# Nanobody edits against orotidine 5'-phosphate decarboxylase

Target, orotidine 5'-phosphate decarboxylase: MDNKIIVALDYETEYEALSFVDQVDPSLCRVKVGKEMFTTLGTNFVKQLHERKFDVFLDLKYHDIPNTVARAVRSAADLGVWMVDLHASGGLTMMEEAKKILEPYGKDAPLLIAVTVLTSMEDLDLLQIGINASPMEQVIRLAHLAQRAGLDGVVCSPQEVEVLRTHCGKDFKLVTPGIRPEGSDVGDQRRIMTPKQAIETGSDYLVIGRPITQAQDPLSVLKSINASIR

Starting nanobody, numbered sequentially rather than by an antibody scheme: EVQLVESGGGVVQPGGSLRLSCAASGFIIELAWMSWVRQAPGKGPEWVSSIIGRSGMILYADSVKGRFTISRDNSKNTLYLQMNSLRPEDTALYYCARDGRRRGIGRIDVSSQGTLVTVSS

Computed backbone of the complex, before any changes:
Amino acid sequence: MDNKIIVALDYETEYEALSFVDQVDPSLCRVKVGKEMFTTLGTNFVKQLHERKFDVFLDLKYHDIPNTVARAVRSAADLGVWMVDLHASGGLTMMEEAKKILEPYGKDAPLLIAVTVLTSMEDLDLLQIGINASPMEQVIRLAHLAQRAGLDGVVCSPQEVEVLRTHCGKDFKLVTPGIRPEGSDVGDQRRIMTPKQAIETGSDYLVIGRPITQAQDPLSVLKSINASIR
Amino acid sequence: EVQLVESGGGVVQPGGSLRLSCAASGFIIELAWMSWVRQAPGKGPEWVSSIIGRSGMILYADSVKGRFTISRDNSKNTLYLQMNSLRPEDTALYYCARDGRRRGIGRIDVSSQGTLVTVSS
């Protein structure tokens, strides 16, 4: 089965995180490990997830000089992770060297994904760091740069999916956080993007956190989400 | 020309030991996700153990933890499985495999033909 759902693990302890993953089926989701959990738990936590047959998205957003990022990406590959990411704002050379270092791994290489503009950033935030462009303009620019470097795809918000699919073509992977399962009610007038809508708009993978991890029955929620995107 | 050739199977009494070898050619096992898999008569494949990339991260199925040891000799491009404290339920055809990692854990893209291990009194 194509596991399009990536569950964002956000726990303070290994016990809590493993208790959650033991409740769910690795055929229904992959898992994401971010900076906090990896800093706290290290590579042993990745081992524990791999023993349970979960593919891991190691979401550390590498950003450094090219050789440093390339070696970090190689280290992620050597752990056997499924997907790893870096910041596209590190530039073309950084991204190209990261892609090149993975060549010897062939089919065993992780997917290499770029983060473009962090969702917390608005026009003024970009201007303060010298970028005179809207967030969407900068997202498109960085996504094209990642594509030119040979990366497998980008992380993008729900609002960016349609535009990026148009600009980047059908084969470039779009990894989309901020998705809410059907039945969510935000109460404001913001547009809700459900898992089904995101896939239909062009997302390849959906990152979903608390709606699954804090559900009374996470397995049932996962089954419902997977059914909705088939 | 990717090839995996295993050896070391045989008949052994309960409580005994065997060591399996798997020689790889056409790729570098140090960079790969390498596994041992077994298939008992009339049953489906069961993953046994893996050793992963340069990290050398080692994984075991619960059924073999503490009894089996996976290892490799990167200079000989060879994978090993040391099986101790063997039980009748360990009887199976054992083969080594390379995992095609991008498509998900357990998607084998190369395997050996297998060597029979029989544990019986």

All structures and changes in binding were predicted by a model, and none was measured experimentally.

## 1. I58K

I58K, in CDR2, left predicted affinity about the same, and the starting design remained the current lead. Isoleucine and lysine both only grazed target K47 and E51, so the added charge apparently found no firm partner.

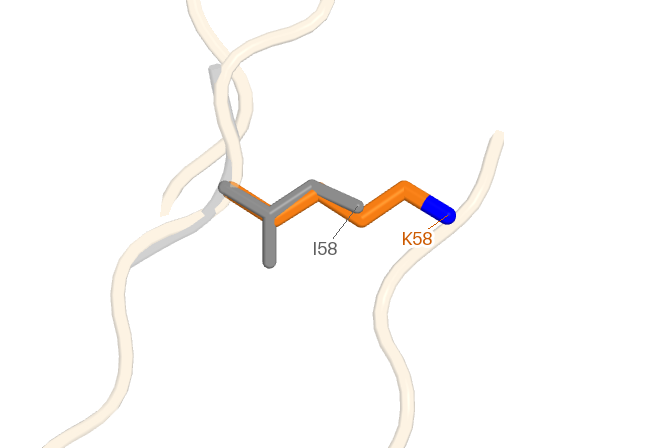
I58K, with the old side chain gray and the new one orange; target residues, blue in close-ups, are too distant to be drawn here. These views use one predicted model apiece and draw its polar contacts as dashes; the text follows the consensus of the predictions, so the two can differ.

## 2. I52K/S55H

The CDR2 mutant I52K/S55H ranked far lower and was dropped. Binder I52 had lain loosely beside target H50, D78, L79 and G80, while S55 had hydrogen-bonded to the D78 backbone and rested against L79. The mutant could not be placed reliably, so contacts could not show which edit was responsible.

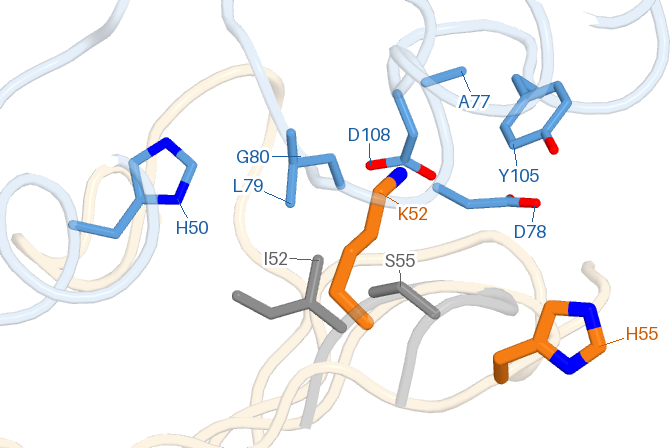
I52K/S55H with target H50, A77, D78, L79, G80, Y105 and D108.

## 3. M57Q/R101E

M57Q/R101E, spanning CDR2 and CDR3, was expected to be a weaker binder and was not kept. Binder Q57 retained contact with target K47 and added a hydrogen bond to its backbone. Binder R101 had bonded to the target G80 backbone and lain against G80, W82 and D108, whereas E101 only brushed D55 and W82 in a shifted pose. Glutamate may suit this aspartate-flanked site poorly, although its effect was not isolated.

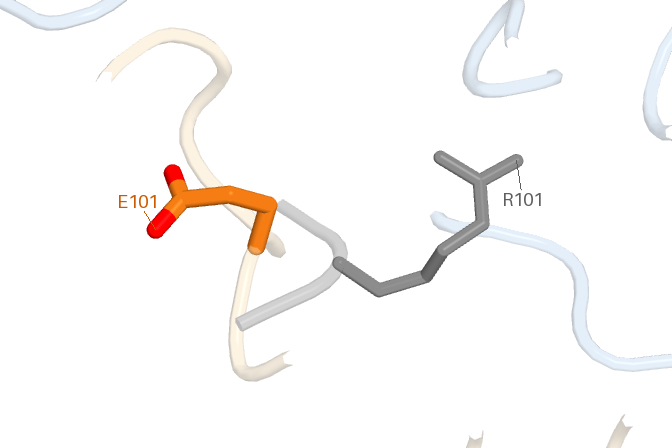
R101E, with the old binder overlaid on the new pose and no target residue near enough to draw.

## 4. D99N

Removing a CDR3 charge with D99N made no appreciable difference to the ranking, and the current lead stood. Both side chains made only marginal contact with target D108, suggesting that there was little repulsion to relieve.

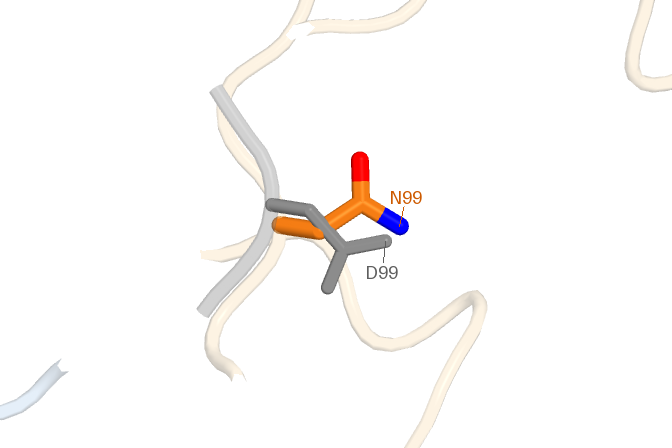
D99N, with no target residue within drawing range.

## 5. R101P/R102I

The calculation strongly disfavored the CDR3 mutant R101P/R102I, which was discarded. Binder R101 had engaged target G80, W82 and D108. Binder R102 had formed a salt bridge with target D152, hydrogen-bonded to the A109 and P110 backbone, and touched L111. No dependable pose emerged, plausibly because proline and isoleucine side chains offer neither charge nor hydrogen-bond donors, and proline also constrains the loop.

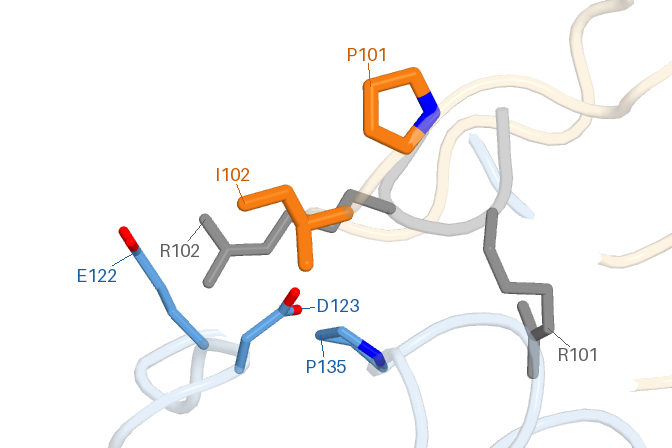
R101P/R102I, with the old binder overlaid on the new pose and target E122, D123 and P135 drawn.

## 6. I58K/G100N

I58K/G100N, in CDR2 and CDR3, ranked higher and became the current lead. Binder position 58 stayed at the fringe of target K47 and E51. Binder G100 had skimmed target K107 and D108, and N100 skimmed only K107, while the binder R103 backbone gained a hydrogen bond to target R30. Because I58K alone had been neutral, G100N or the pairing probably mattered here, but the edited residues' own contacts did not explain the gain.

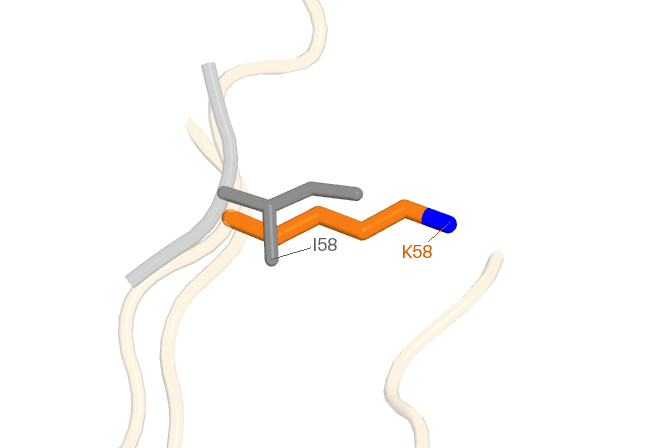
I58K, with no target residue close enough to appear.

## 7. I52T/R54D

By the model, the CDR2 mutant I52T/R54D was much less likely to bind, and it was set aside. Binder I52 had loosely bordered target H50 and D78 to G80, and R54 had formed a salt bridge with D78 despite lying near target R74. The mutant had no reliable placement. An aspartate facing D78 could have turned attraction into repulsion, though the smaller, polar T52 may also have contributed.

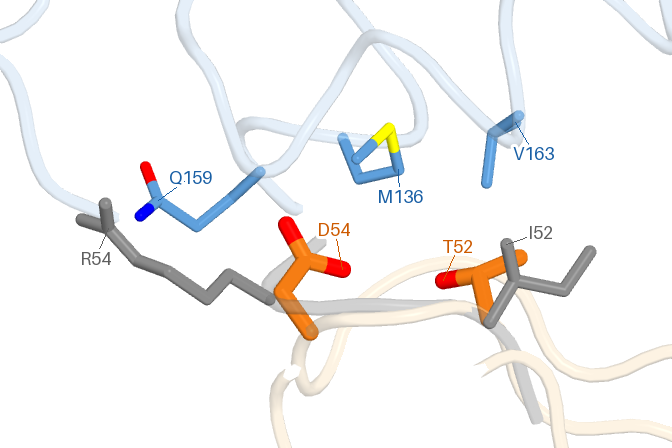
I52T/R54D, with the old binder overlaid on the new pose and target M136, Q159 and V163 drawn.

## 8. I28P/S55H

Predicted affinity was higher for I28P/S55H, and both edits were carried forward. Binder position 28, in CDR1, had no persistent target contact before or after. In CDR2, H55 lay against target D78, replacing the serine's hydrogen bonds to that residue's backbone and its contact with L79. Binder W47 and Y60 newly engaged target E51, and binder R54 met target R74. Proline may have stiffened CDR1, or histidine may have reseated CDR2; the effects were not separated.

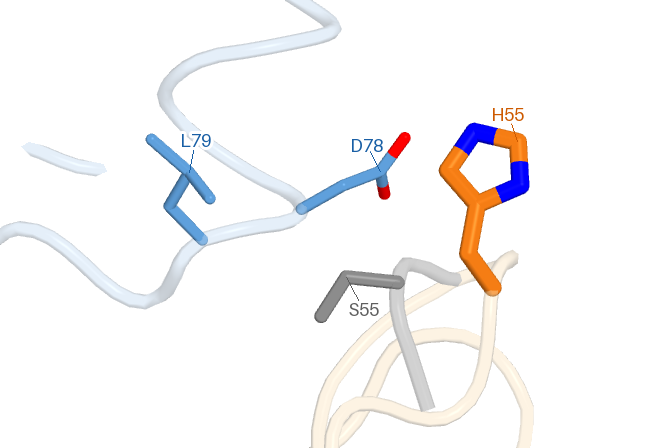
S55H with target D78 and L79.

## 9. M57F

M57F, in CDR2, ranked about level with the current lead and was not adopted. Methionine had touched target K47, whereas phenylalanine leaned on D78 and L79, and the binder K58 backbone picked up a hydrogen bond to K47. The ring appeared to trade one contact surface for a comparable one.

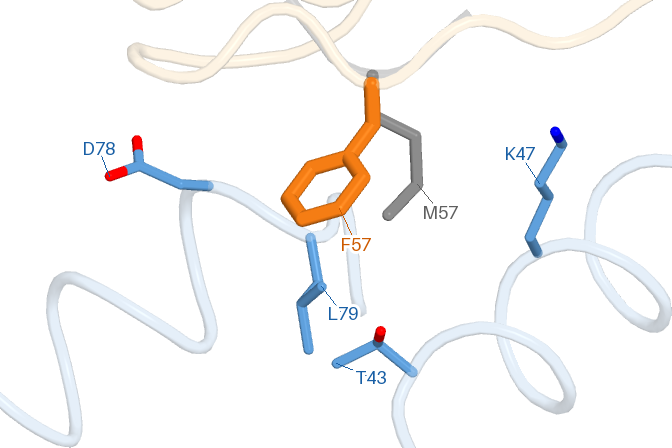
M57F with target T43, K47, D78 and L79.

## 10. K58E

The CDR2 charge reversal K58E was neither favored nor disfavored, so K58 stayed. Lysine had scarcely reached target K47 and E51, and glutamate bonded to K47 through its backbone, which needs no particular side chain. Charge here seemed unimportant. Binder R102 also lost its salt bridge with target D152, at no evident net cost.

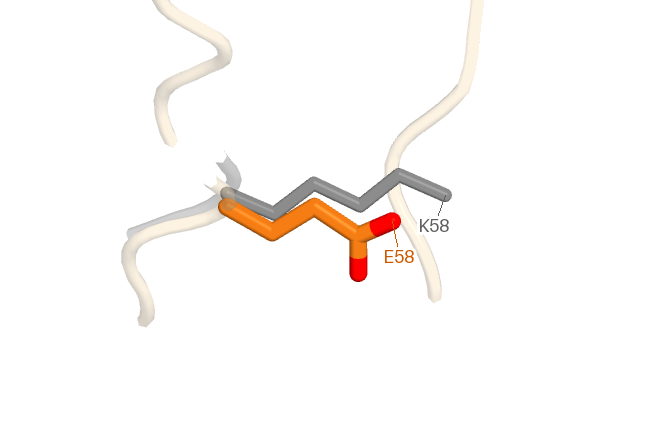
K58E, with no target residue near enough to show.

## 11. M57I/N100G

M57I/N100G, which altered CDR2 and restored the CDR3 glycine, left predicted affinity essentially unchanged and was not retained. Binder position 57 exchanged target K47 for L79, and the faint contact at position 100 moved from target K107 to D108. Asparagine was thus apparently dispensable in this background, unless I57 offset its loss.

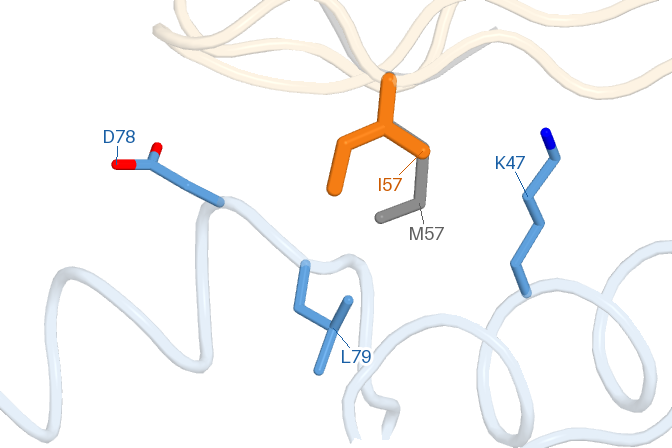
M57I with target K47, D78 and L79.

## 12. R54Q

R54Q, in CDR2, was expected to bind more weakly, and the current lead kept its arginine. Glutamine still touched target D78 and hydrogen-bonded to D78 and Y105, but lacked the salt bridge to D78 and the contact with target R74. This single edit suggested that the ion pair and arginine's reach outweighed any repulsion from R74.

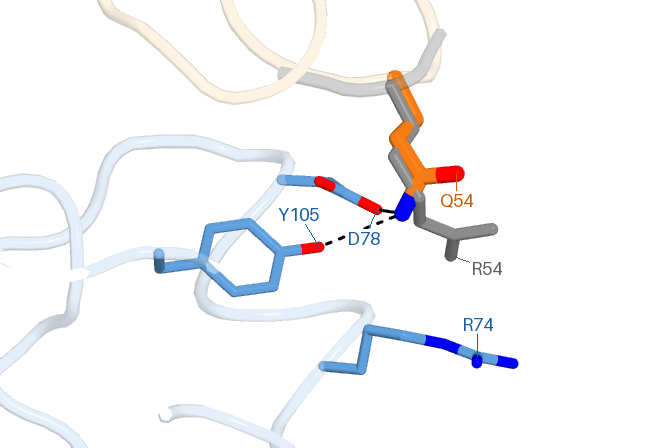
R54Q with target R74, D78 and Y105.

## 13. R101K

By the model, the CDR3 mutant R101K was about as likely to bind as the current lead, which was retained. Lysine stayed against target G80 and D108, and hydrogen-bonded to the backbone at A77 and D108 instead of G80. A long, positive side chain seemed sufficient, even with different partners.

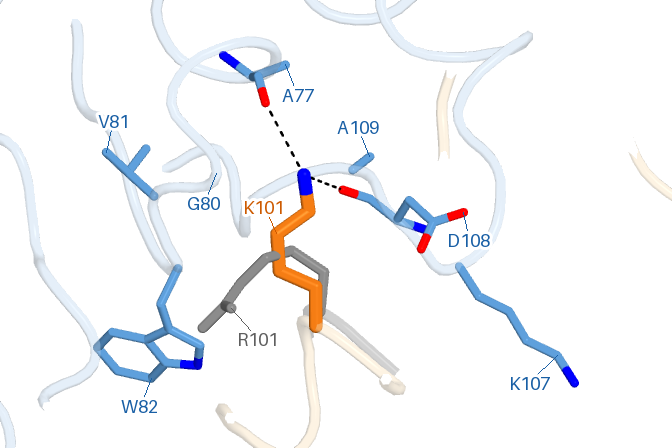
R101K with target A77, G80, V81, W82, K107, D108 and A109.

## 14. A32G

A32G, in CDR1, ranked slightly higher and became the current lead. Alanine and glycine both made only glancing contact with target D108. Elsewhere, binder R98 gained a salt bridge to D108 and binder D109 met target K107, while binder R102 lost its bond to the target A109 backbone. Removing the methyl group may have let the neighboring loops settle a little differently.

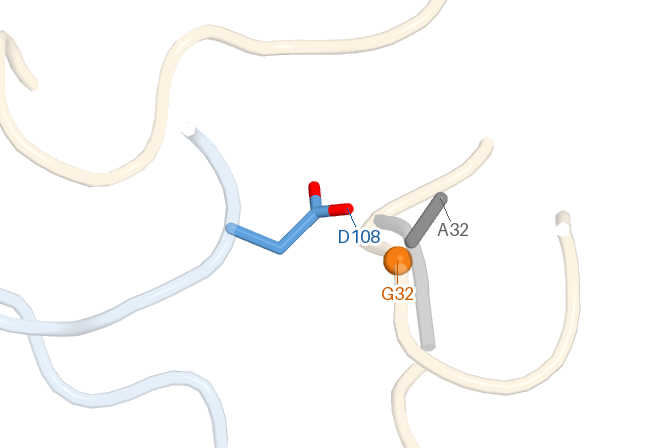
A32G with target D108.

## 15. R101Q/R102M

Predicted affinity was lower for the CDR3 mutant R101Q/R102M, which was dropped. In the current lead, binder R101 and R102 formed salt bridges with target D55 and D152, respectively. Q101 instead touched target W82 and bonded to the W82 and A109 backbone, while M102 left the site around target L111 for K53. Loss of the charges probably contributed, and a new salt bridge from binder R103 to target D2 evidently did not compensate.

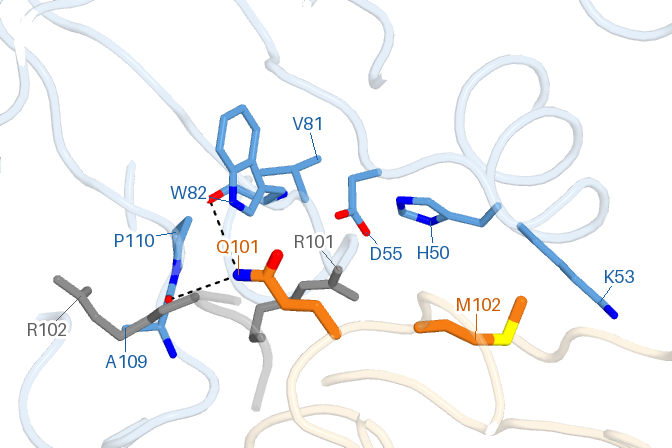
R101Q/R102M with target H50, K53, D55, V81, W82, A109 and P110.

## 16. K58T/I105S

K58T/I105S, in CDR2 and the framework, was disfavored by the calculation and not kept. Binder T58 gained a backbone hydrogen bond to target K47, which lysine had only brushed. Binder S105 kept its backbone bond to target D55 and bonded to the K53 backbone, but lost the isoleucine's packing against H50, K53 and D55. Binder R101 also lost its hold on target G80. Since position 58 had tolerated other edits, reduced nonpolar bulk at 105 was the likelier cause.

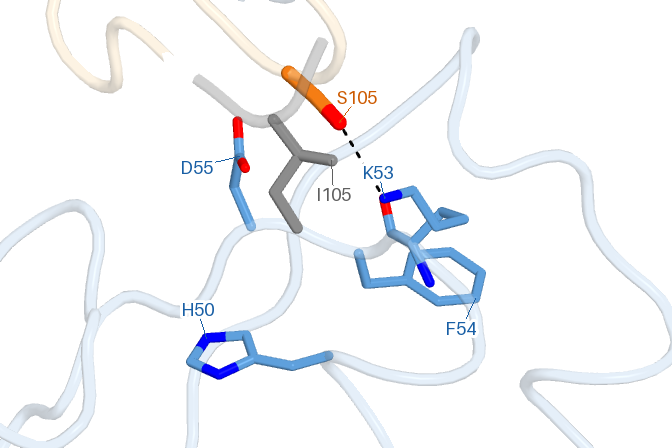
I105S with target H50, K53, F54 and D55.

## 17. R54Q/R101N

R54Q/R101N, in CDR2 and CDR3, ranked far below the current lead and was discarded. Binder Q54 again kept hydrogen bonds but lost the salt bridge to target D78. The shorter N101 touched target G80 and bonded to the G80 and V81 backbone, but gave up the D55 salt bridge and the contacts with K107 and D108. The drop exceeded that for R54Q alone in an earlier background, suggesting that R101N added to the penalty.

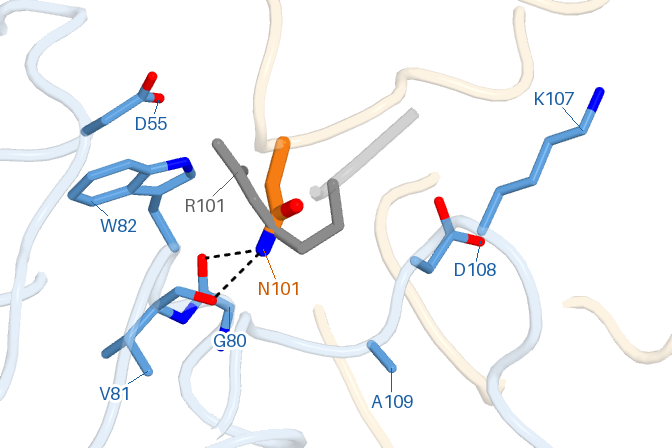
R101N with target D55, G80, V81, W82, K107, D108 and A109.

## Final design and target preferences

The best design was mutant 14, carrying I28P/A32G/S55H/I58K/G100N. It ranked far higher than the start, and its interface was predicted with confidence.

Final sequence: EVQLVESGGGVVQPGGSLRLSCAASGFPIELGWMSWVRQAPGKGPEWVSSIIGRHGMKLYADSVKGRFTISRDNSKNTLYLQMNSLRPEDTALYYCARDNRRRGIGRIDVSSQGTLVTVSS

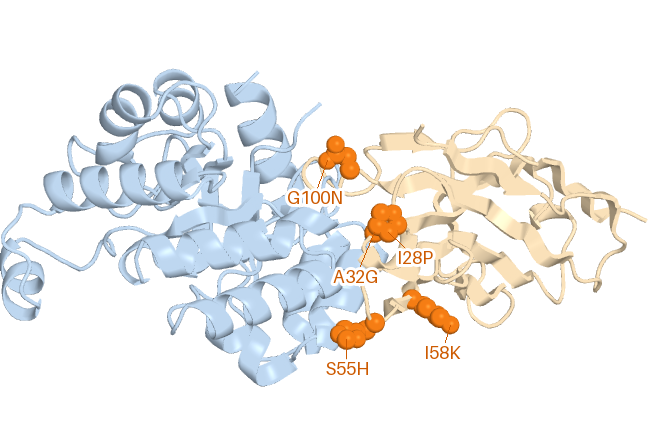
The final complex, with the target pale blue, the binder pale orange and side chains that differ from the start as orange spheres.

The predictions favored long, positive binder side chains that reached the target's aspartates and exposed backbone: R54 at D78, arginine or lysine at 101 near G80 and D108, and probably R102 at D152, although R102 was never edited alone. Nonpolar bulk at binder 105 appeared to suit target H50 and K53. Binder L31, W33, W47 and L59 supplied further packing but were not varied.

Gains came from mutants that preserved these residues and edited peripheral loop positions, while binder 57 accepted other hydrophobic side chains and 58 accepted either charge. The predictions argued against neutralizing R54 and, on the evidence of combined edits, against neutral or acidic residues at 101, nonpolar ones at 102, a small polar residue at 105, and a polar or charged replacement for I52.